# Residue Swaps on a Minibinder for an NTF2-Family Protein

The target is a bacterial protein of the nuclear transport factor 2 (NTF2) family, and the sequence shown may be one domain of it. Members of this family typically fold as a curved sheet wrapped around helices, forming a cone.

Target sequence: MNDNEMSNLITSYIEAYNDFDVEGMLRLLHEKVVFRNISNGVVDTETKGIEEFRMLAEQSAKLFAQRRQTIKEMTIDGDRAEIEIDYVGTPAIDLPNGLKAGETIRLGGKSIFYVKNGKIIVLEDHS

The site combines three surfaces. Helical residues, among them E51, E52, M55, L56, Q59, S60 and L63, form a patch that is greasy in the middle and acidic at one end. Strand residues V42 to K48 offer an exposed edge with acids at D44 and E46. A loop, I93 to N97, adds L95 and P96.

The binder is a minibinder of 92 residues.

Starting design: MEEEYRIEVEEGDEDKDGNALFRVYVYDDEDNMVFFASLRAKFKGGDAKEKIREEIRKFLANYFDGLADAFDDLDEEAYNFAIQVFDAMLRV

Here is the predicted structure of the unmutated complex.
């Protein structure tokens, strides 16, 4: 993919996430997608394949009344892209970390996308 | 928990601190997957899969009912489990 096609793919994925459009997110993923959540250099969550990702994404969408990732910076190198994001979310229920339904969570983070055949095949969320 | 859920647990690789990455699959009586979690847990000297099944049952009793207070009375292990499950869902 050229850089414009990469940028459009990643922007479309983030827009689908922000719109609670899980099917829109899934259409941009490779069937064998791997998702990893990485905290302080440690993988603490991993999904293998589209069905595990679907389940986790559907569960996530139910937990929030509002969510938004805003892309602050994007760096593209071949089939790899890295974004820096600001996250804002408002839980729909009380959360175990002490936040109450309706309270705002604000975080910074990084996501790394690897693309194969026009689809996201690896997605890593770093924090 | 009175509902009939089947819980499958797979144990993955350990990190440098001895915590394994677990994959948890929950199915209803029609074998539809109704919940998935992946988490890293420390489990030296015990039946880690059965421990995770127990924590998942506690979590699911409250998750499917949508009760806001469900997380207020968790013991330490259940609380840490719930935190990991939640944190993994923020940006997915």
């Amino acid at each position: 993919m050229n850089d414009n096609e990469m940028s459009n793919l990643i922007t479309s994925y983030i827009e689908a996430y922000n719109d609670f459009d899980v099917e829109g997110m899934l259409r941009l993923l490779h069937e064998k997608v791997v998702f990893r959540n990485i905290s302080n250099g440690v993988v603490d969550t991993e999904t293998k394949g589209i069905e595990e990702f679907r389940m986790l994404a559907e569960q996530s969408a139910k937990l929030f009344a509002q969510r938004r990732q805003t892309i602050k910076e994007m760096t593209i190198d071949g089939d790899r892209a890295e974004i820096e994001i600001d996250y804002v979310g408002t839980p729909a229920i009380d959360l175990p970390n002490g936040l109450k339904a309706g309270e705002t969570i604000r975080l910074g983070g990084k996501s790394i996308f690897y693309v194969k055949n026009g689809k996201i095949i690896v997605l890593e969320d770093h924090s | 928990m009175e509902e009939e859920y089947r819980i499958e647990v797979e144990e993955g690789d350990e990190d440098k601190d001895g915590n394994a990455l677990f994959r948890v699959y929950v199915y209803d009586d029609e074998d539809n997957m109704v919940f998935f979690a992946s988490l890293r847990a420390k489990f030296k000297g015990g039946d880690a899969k059965e421990k995770i099944r127990e924590e998942i049952r506690k979590f699911l009793a409250n998750y499917f009912d949508g009760l806001a207070d469900a997380f207020d009375d968790l013991d330490e292990e259940a609380y840490n489990f719930a935190i990991q499950v939640f944190d993994a869902m923020l940006r997915v």

Its strands 2 and 3 lie along the target's strand edge and the acidic end of the helical patch, while its helix 3 covers the loop and the rest of the patch. No binder described here has been made or tested; the structures and the binding effects are all computed.

Each design below changes the template, meaning the best design so far. A swap enters the template only if it is predicted to improve binding.

## S38E

According to the structural model, S38E decreases binding to the target, and by a wide margin. In the template, the binder's S38 sits on strand 3 against the target's strand edge. Its backbone hydrogen-bonds to the target's T45, and its side chain bonds to the backbone of E46. With E38 the model gives no dependable bound arrangement, so the fate of these contacts cannot be read. A likely reason is charge: glutamate puts a negative group beside the target's acidic D44 and E46. The template keeps S38.

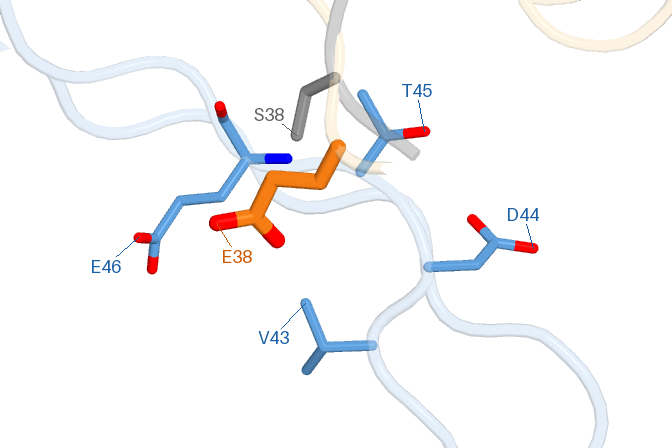
S38E laid onto the earlier design's pose, with the old side chain in gray, the new one in orange, and the target's V43, D44, T45 and E46 in blue. Dashes in these pictures mark polar contacts in a single prediction; the text counts only contacts that most of the models share.

## L21K

Consider L21K, on the binder's strand 2. Relative to the template, the predicted affinity of this binder for the target is lowered. L21 lies against the target's D44 and E46. Lysine might be expected to pair with those acids, yet the modelled K21 makes only slight contact with V43. Elsewhere, the binder's Y79 loses its packing on P96, while its D87 gains a hydrogen bond to N37 but comes close to the like-charged D44. The swap probably costs greasy contact without earning a salt bridge in return. L21 stays.

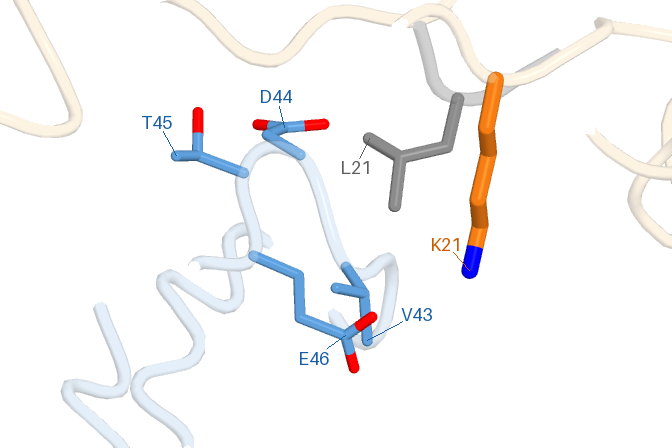
L21K beside the target's V43, D44, T45 and E46.

## F35H

Note that F35H is expected to weaken the complex with the target. The binder's F35, on strand 3, packs on the target's Q59 in the helical patch. H35 makes only faint contact with Q59 and M55. A new contact between the binder's Y63 and the target's L63 does not make up for it in the prediction. Histidine keeps an aromatic ring, but a smaller and more polar one, which plausibly suits this spot less well. The template keeps F35.

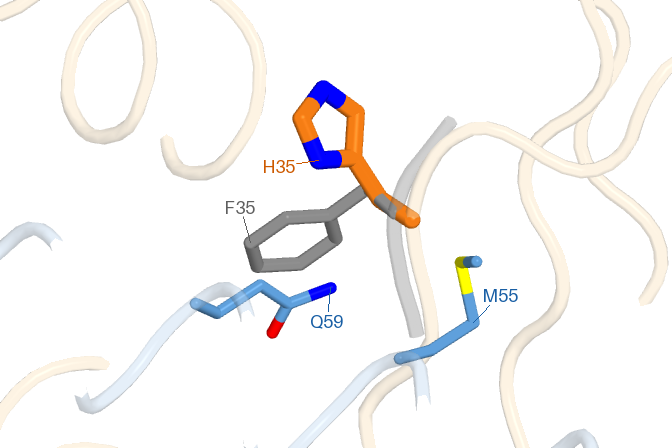
F35H beside the target's M55 and Q59.

## A88S

The prediction for the A88S variant is simple to state: it binds the target better. Residue 88 is on the binder's helix 3, where both the old alanine and the new serine pack on the target's T45. The model shows no hydrogen bond from S88 itself. Nearby, the binder's D87 gains one to N97, while R40 gives up its packing on D44. Serine is barely larger than alanine and adds a polar group, which may sit comfortably beside a threonine, though the contacts only partly account for the gain. S88 joins the template.

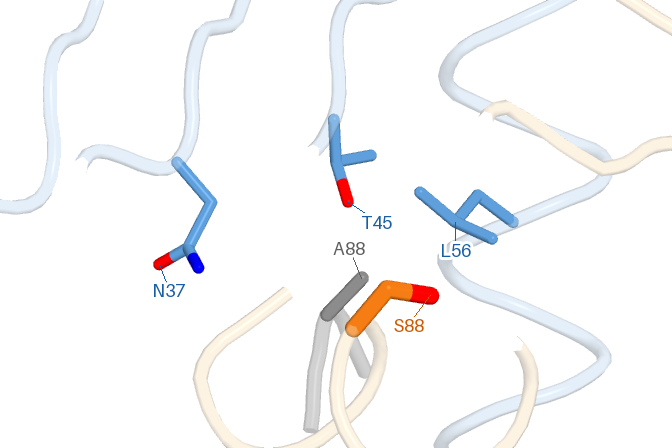
A88S beside the target's N37, T45 and L56.

## L39F

Put simply, L39F is predicted to make this binder stick to the target just as before. L39, on strand 3, is at the margin of the interface, with only slight contact to the target's D44, and F39 does no more. Some contacts shift at a distance: the binder's D87 loses its hydrogen bond to N97, L21 loses its packing on E46, I83 loses its packing on N97, and L67 gains packing on K62. A larger greasy side chain probably matters little where the target is hardly within reach. The swap is not carried forward.

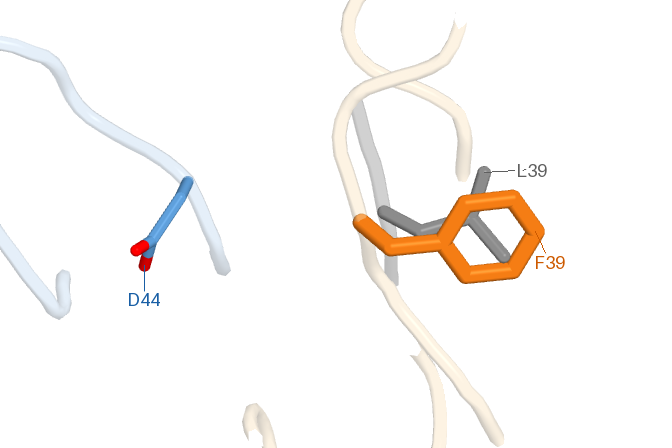
L39F beside the target's D44.

## F71M

According to the structural model, F71M decreases binding to the target. F71, on the binder's helix 2, packs on the target's P96 in the loop. M71 packs on the same proline, so the list of contacts does not explain the loss. One possibility is that a flat aromatic ring covers a proline better than methionine's narrow, flexible chain does. The template keeps F71.

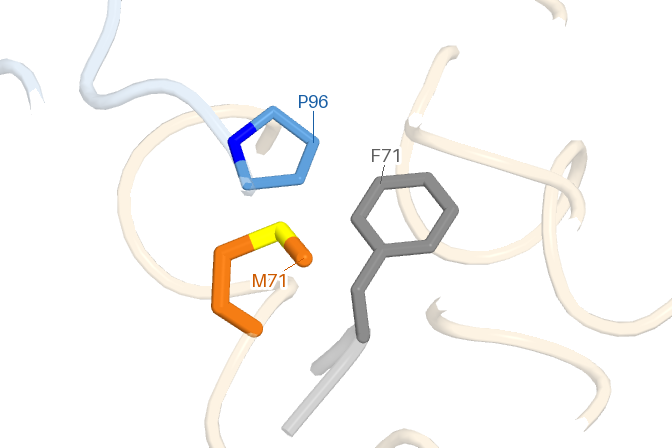
F71M beside the target's P96.

## R23K

Consider R23K. Relative to the template, the predicted affinity of this binder for the target is neither raised nor lowered. R23, on strand 2, forms salt bridges with the target's E46 and E52 and hydrogen-bonds to the backbone of E46, while sitting near the like-charged K48. K23 keeps the salt bridge with E52 but loses the contacts with E46, and it no longer crowds K48. Since both residues are positively charged, the attraction to this acidic corner presumably survives in part. R23 remains in the template.

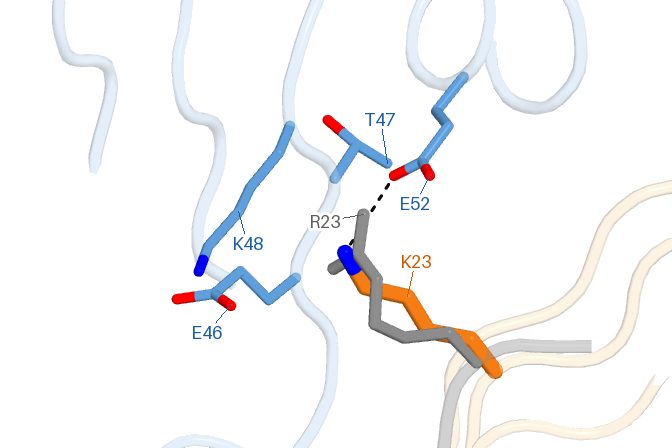
R23K beside the target's E46, T47, K48 and E52.

## D15G

Note that D15G is expected to leave the complex with the target unchanged. D15 is on the binder's strand 1, at the outskirts of the site, where it has only a slight contact with the target's V42. G15 has no steady contact at all. Removing a side chain that contributes so little would not be expected to cost much. The template still carries D15.

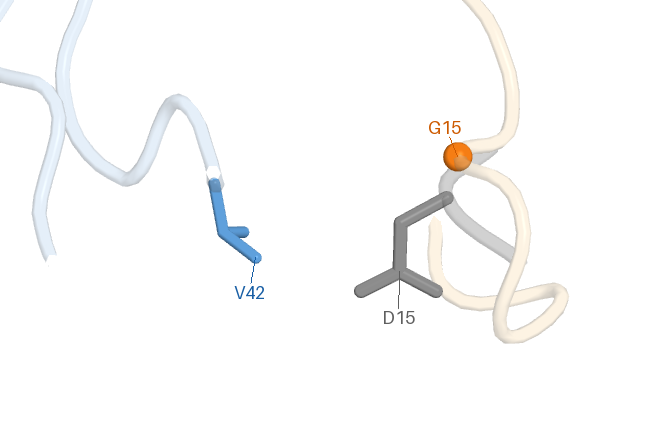
D15G beside the target's V42.

## F35E

This design returns to the binder's position 35, and the prediction for F35E is that it binds the target much worse. The packing of F35 on the target's Q59 is replaced by a hydrogen bond from E35 to the same residue. Around it, the binder's S88 gains a hydrogen bond to T45 and R40 packs on D44, but M89 loses its packing on L63. One hydrogen bond seems a poor exchange for a large greasy ring, particularly when it comes with a negative charge that has no positive partner in the model. F35 stays.

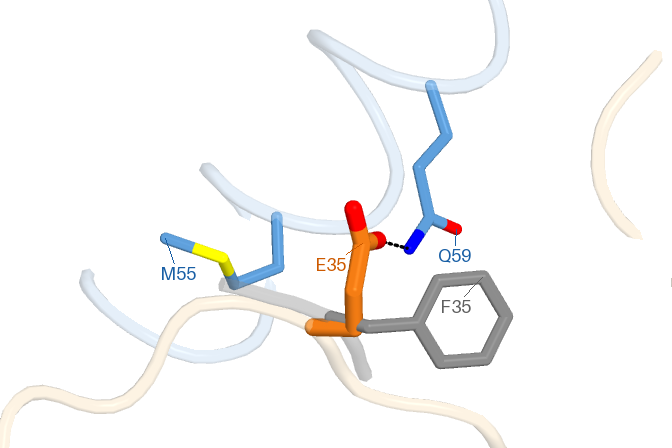
F35E beside the target's M55 and Q59.

## F86Y

Put simply, F86Y is predicted to make this binder stick to the target more tightly. F86 is on helix 3, packed against the target's L63, L95 and P96, and Y86 keeps all three contacts. The model shows no hydrogen bond from the new hydroxyl. Nearby, the binder's L90 gains packing on L95 and R91 gains packing on N37, while M89 loses its packing on S60 and V92 loses a backbone hydrogen bond to S60. Tyrosine retains the ring and adds a polar tip, which may be welcome at the edge of a greasy contact. Y86 joins S88 in the template.

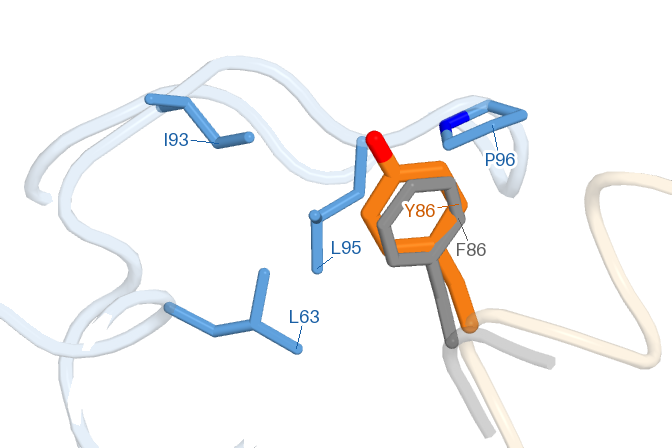
F86Y beside the target's L63, I93, L95 and P96.

## D73V

According to the structural model, D73V leaves binding to the target unaffected. Position 73 is on the binder's helix 2, and neither the aspartate nor the valine has a steady contact with the target. Trading a charge for a greasy side chain is a drastic change in chemistry, but here it happens out of the target's reach. The template keeps D73.

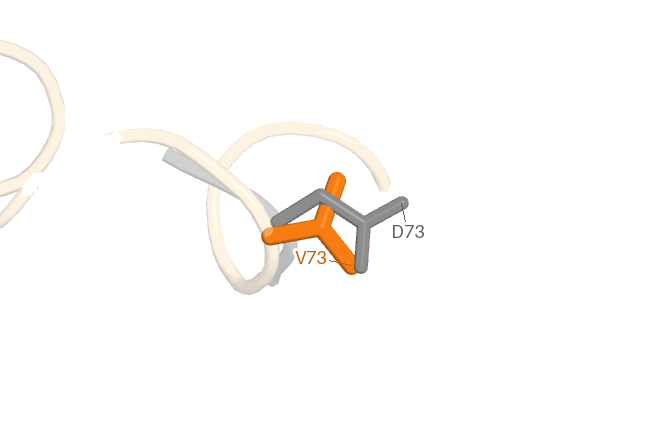
D73V, with no target residue close enough to be drawn.

## F36M

Consider F36M, on strand 3. Relative to the template, the predicted affinity of this binder for the target is greatly lowered. F36 packs on the target's T47, E52, M55 and L56, and its backbone hydrogen-bonds to Q59. M36 keeps most of this, including the backbone bond, but loses L56. Farther off, the binder's L90 loses L95 and R91 loses N37, while A82 and M89 pick up some packing. Methionine is greasy too, so the penalty may reflect the loss of a broad, rigid ring, though the modest change in contacts hardly explains its size. F36 stays.

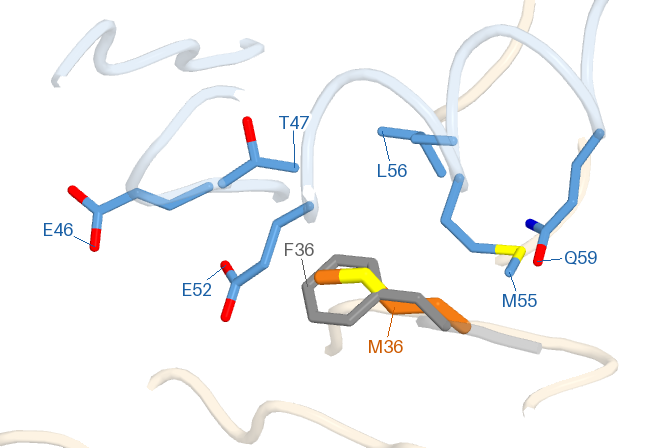
F36M beside the target's E46, T47, E52, M55, L56 and Q59.

## M33W

Note that M33W is expected to leave the complex with the target unchanged. M33 is in a binder loop, packed on the target's E51 and M55. The larger W33 keeps both and reaches E52 as well. Meanwhile the side chain of the binder's Y79 moves its hydrogen bond from the backbone of P96 to that of N97. The extra surface lies against a charged residue, which may be why it brings no predicted benefit. M33 remains.

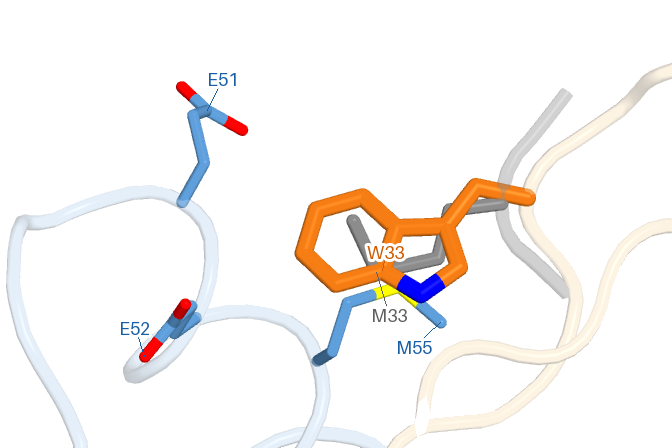
M33W beside the target's E51, E52 and M55.

## F35D

The prediction for the F35D variant is that it binds the target much worse. In the template, F35 still packs on the target's Q59. With D35 the model settles on no reliable bound arrangement, so there are no new contacts to compare. Aspartate is small and charged, and so is likely to leave the space of the ring unfilled while placing a negative charge there. The template keeps F35.

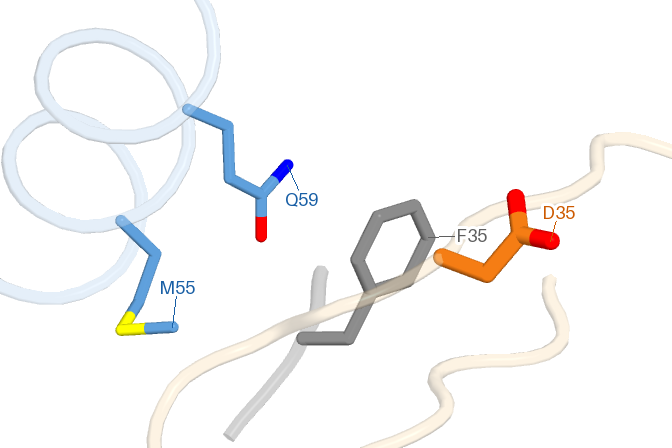
F35D laid onto the earlier design's pose, beside the target's M55 and Q59.

## F35M

Put simply, F35M is predicted to make this binder stick to the target far less tightly. Here the replacement is uncharged and greasy, yet M35 only grazes the target's Q59 and M55. The binder's F36 also loses its packing on L56, L90 its packing on L95, and R91 its packing on N37, despite new contacts from M89 to L56 and S60. Greasiness alone, then, does not seem to be enough at this position; the aromatic ring appears to matter too. F35 stays.

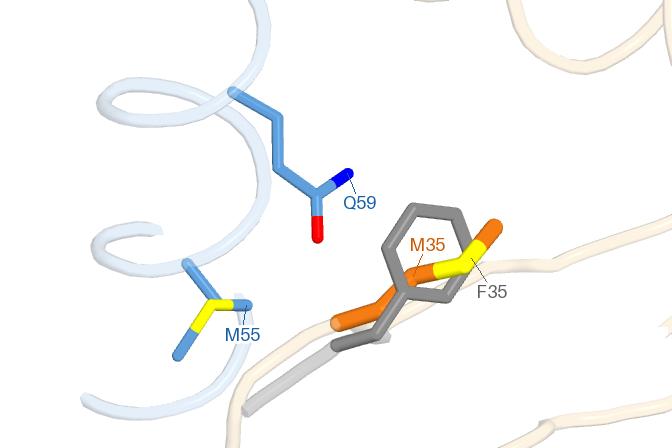
F35M beside the target's M55 and Q59.

## D69N

According to the structural model, D69N leaves binding to the target unaffected. Position 69 is on helix 2 of the binder, and neither residue has a steady contact with the target. Asparagine is close to aspartate in size but lacks its charge, and that charge seems to have no part in binding. D69 remains in the template.

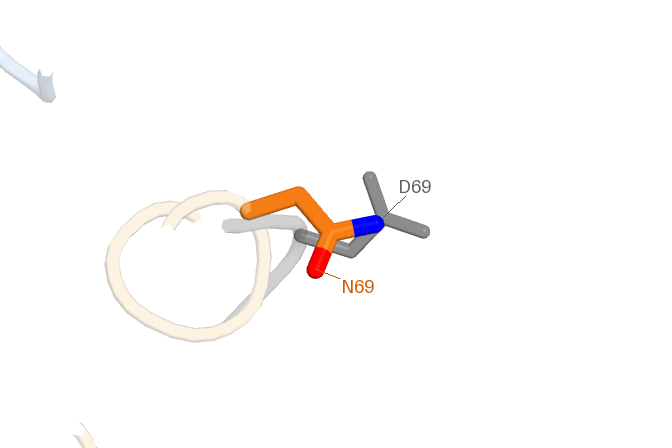
D69N, with no target residue close enough to be drawn.

## Y25S

Consider Y25S, on strand 2. Relative to the template, the predicted affinity of this binder for the target is neither raised nor lowered. Y25 packs on the target's E52 and hydrogen-bonds to it, whereas S25 is left with only a slight contact. Its neighbors on the strand take up some of the work: the binder's R23 gains packing on E46 and E52, and L21 gains packing on V43. Those gains may offset the loss. The template keeps Y25.

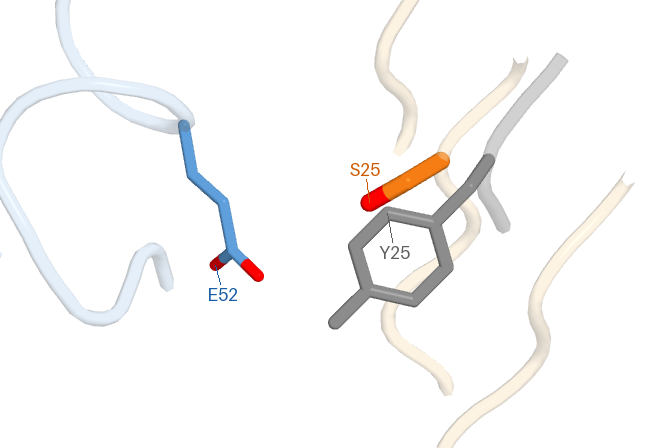
Y25S beside the target's E52.

## R91Q

Note that R91Q is expected to leave the complex with the target unchanged. R91, near the end of helix 3, packs on the target's N37. Q91 does the same and adds a hydrogen bond to it. The positive charge seems dispensable here, as N37 is uncharged, and the new bond brings no predicted gain. R91 stays.

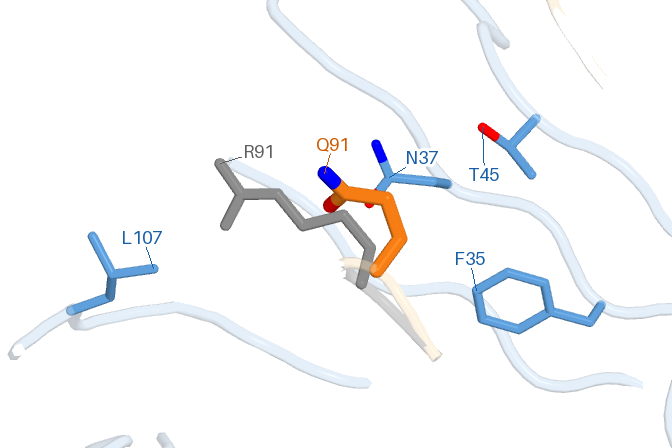
R91Q beside the target's F35, N37, T45 and L107.

## The Best Design

The best design is the starting sequence with A88S/F86Y, and it is predicted to bind far better than the start. Each swap was predicted to help when it was introduced, F86Y with S88 already in place.

Final sequence: MEEEYRIEVEEGDEDKDGNALFRVYVYDDEDNMVFFASLRAKFKGGDAKEKIREEIRKFLANYFDGLADAFDDLDEEAYNFAIQVYDSMLRV

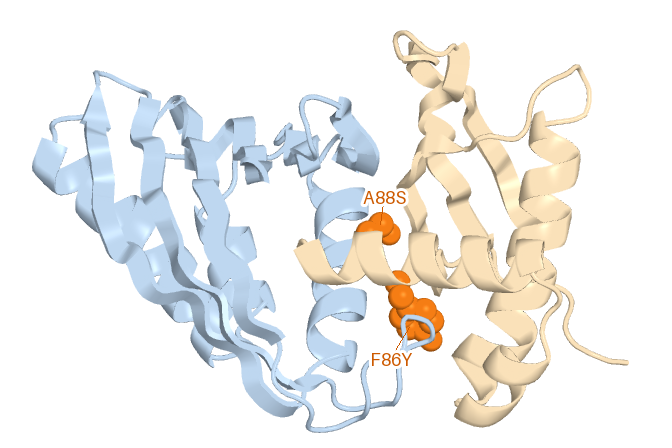
The whole final complex, with the target in pale blue, the binder in pale orange, and the side chains that differ from the start shown as orange spheres.

## What This Target Wants from a Binder

The predictions favor large aromatic side chains against the target's helical patch. Position 35, beside Q59, is the most thoroughly explored: histidine is predicted to be worse than phenylalanine, and glutamate, aspartate and methionine far worse. The site seems to want a ring that is both aromatic and greasy. Position 36, over M55 and L56, also favors phenylalanine strongly over methionine.

At the loop, aromatic residues are favored again. Phenylalanine is preferred to methionine at position 71, against P96, and tyrosine to phenylalanine at position 86, against L63, L95 and P96.

Along the target's strand edge, small or greasy side chains do best. Serine is favored at position 38 and, next to T45, at position 88. Leucine is favored over lysine at position 21, a reminder that acids nearby do not guarantee a salt bridge. Position 23 faces E46 and E52 and accepts either arginine or lysine; an uncharged residue there is untested.

The main things to avoid are negative charges at positions 35 and 38 and the loss of the rings at 35, 36 and 71. Changes at 15, 25, 33, 39, 69, 73 and 91 make little predicted difference. Only one replacement was tried at each, so this tolerance may not extend to others.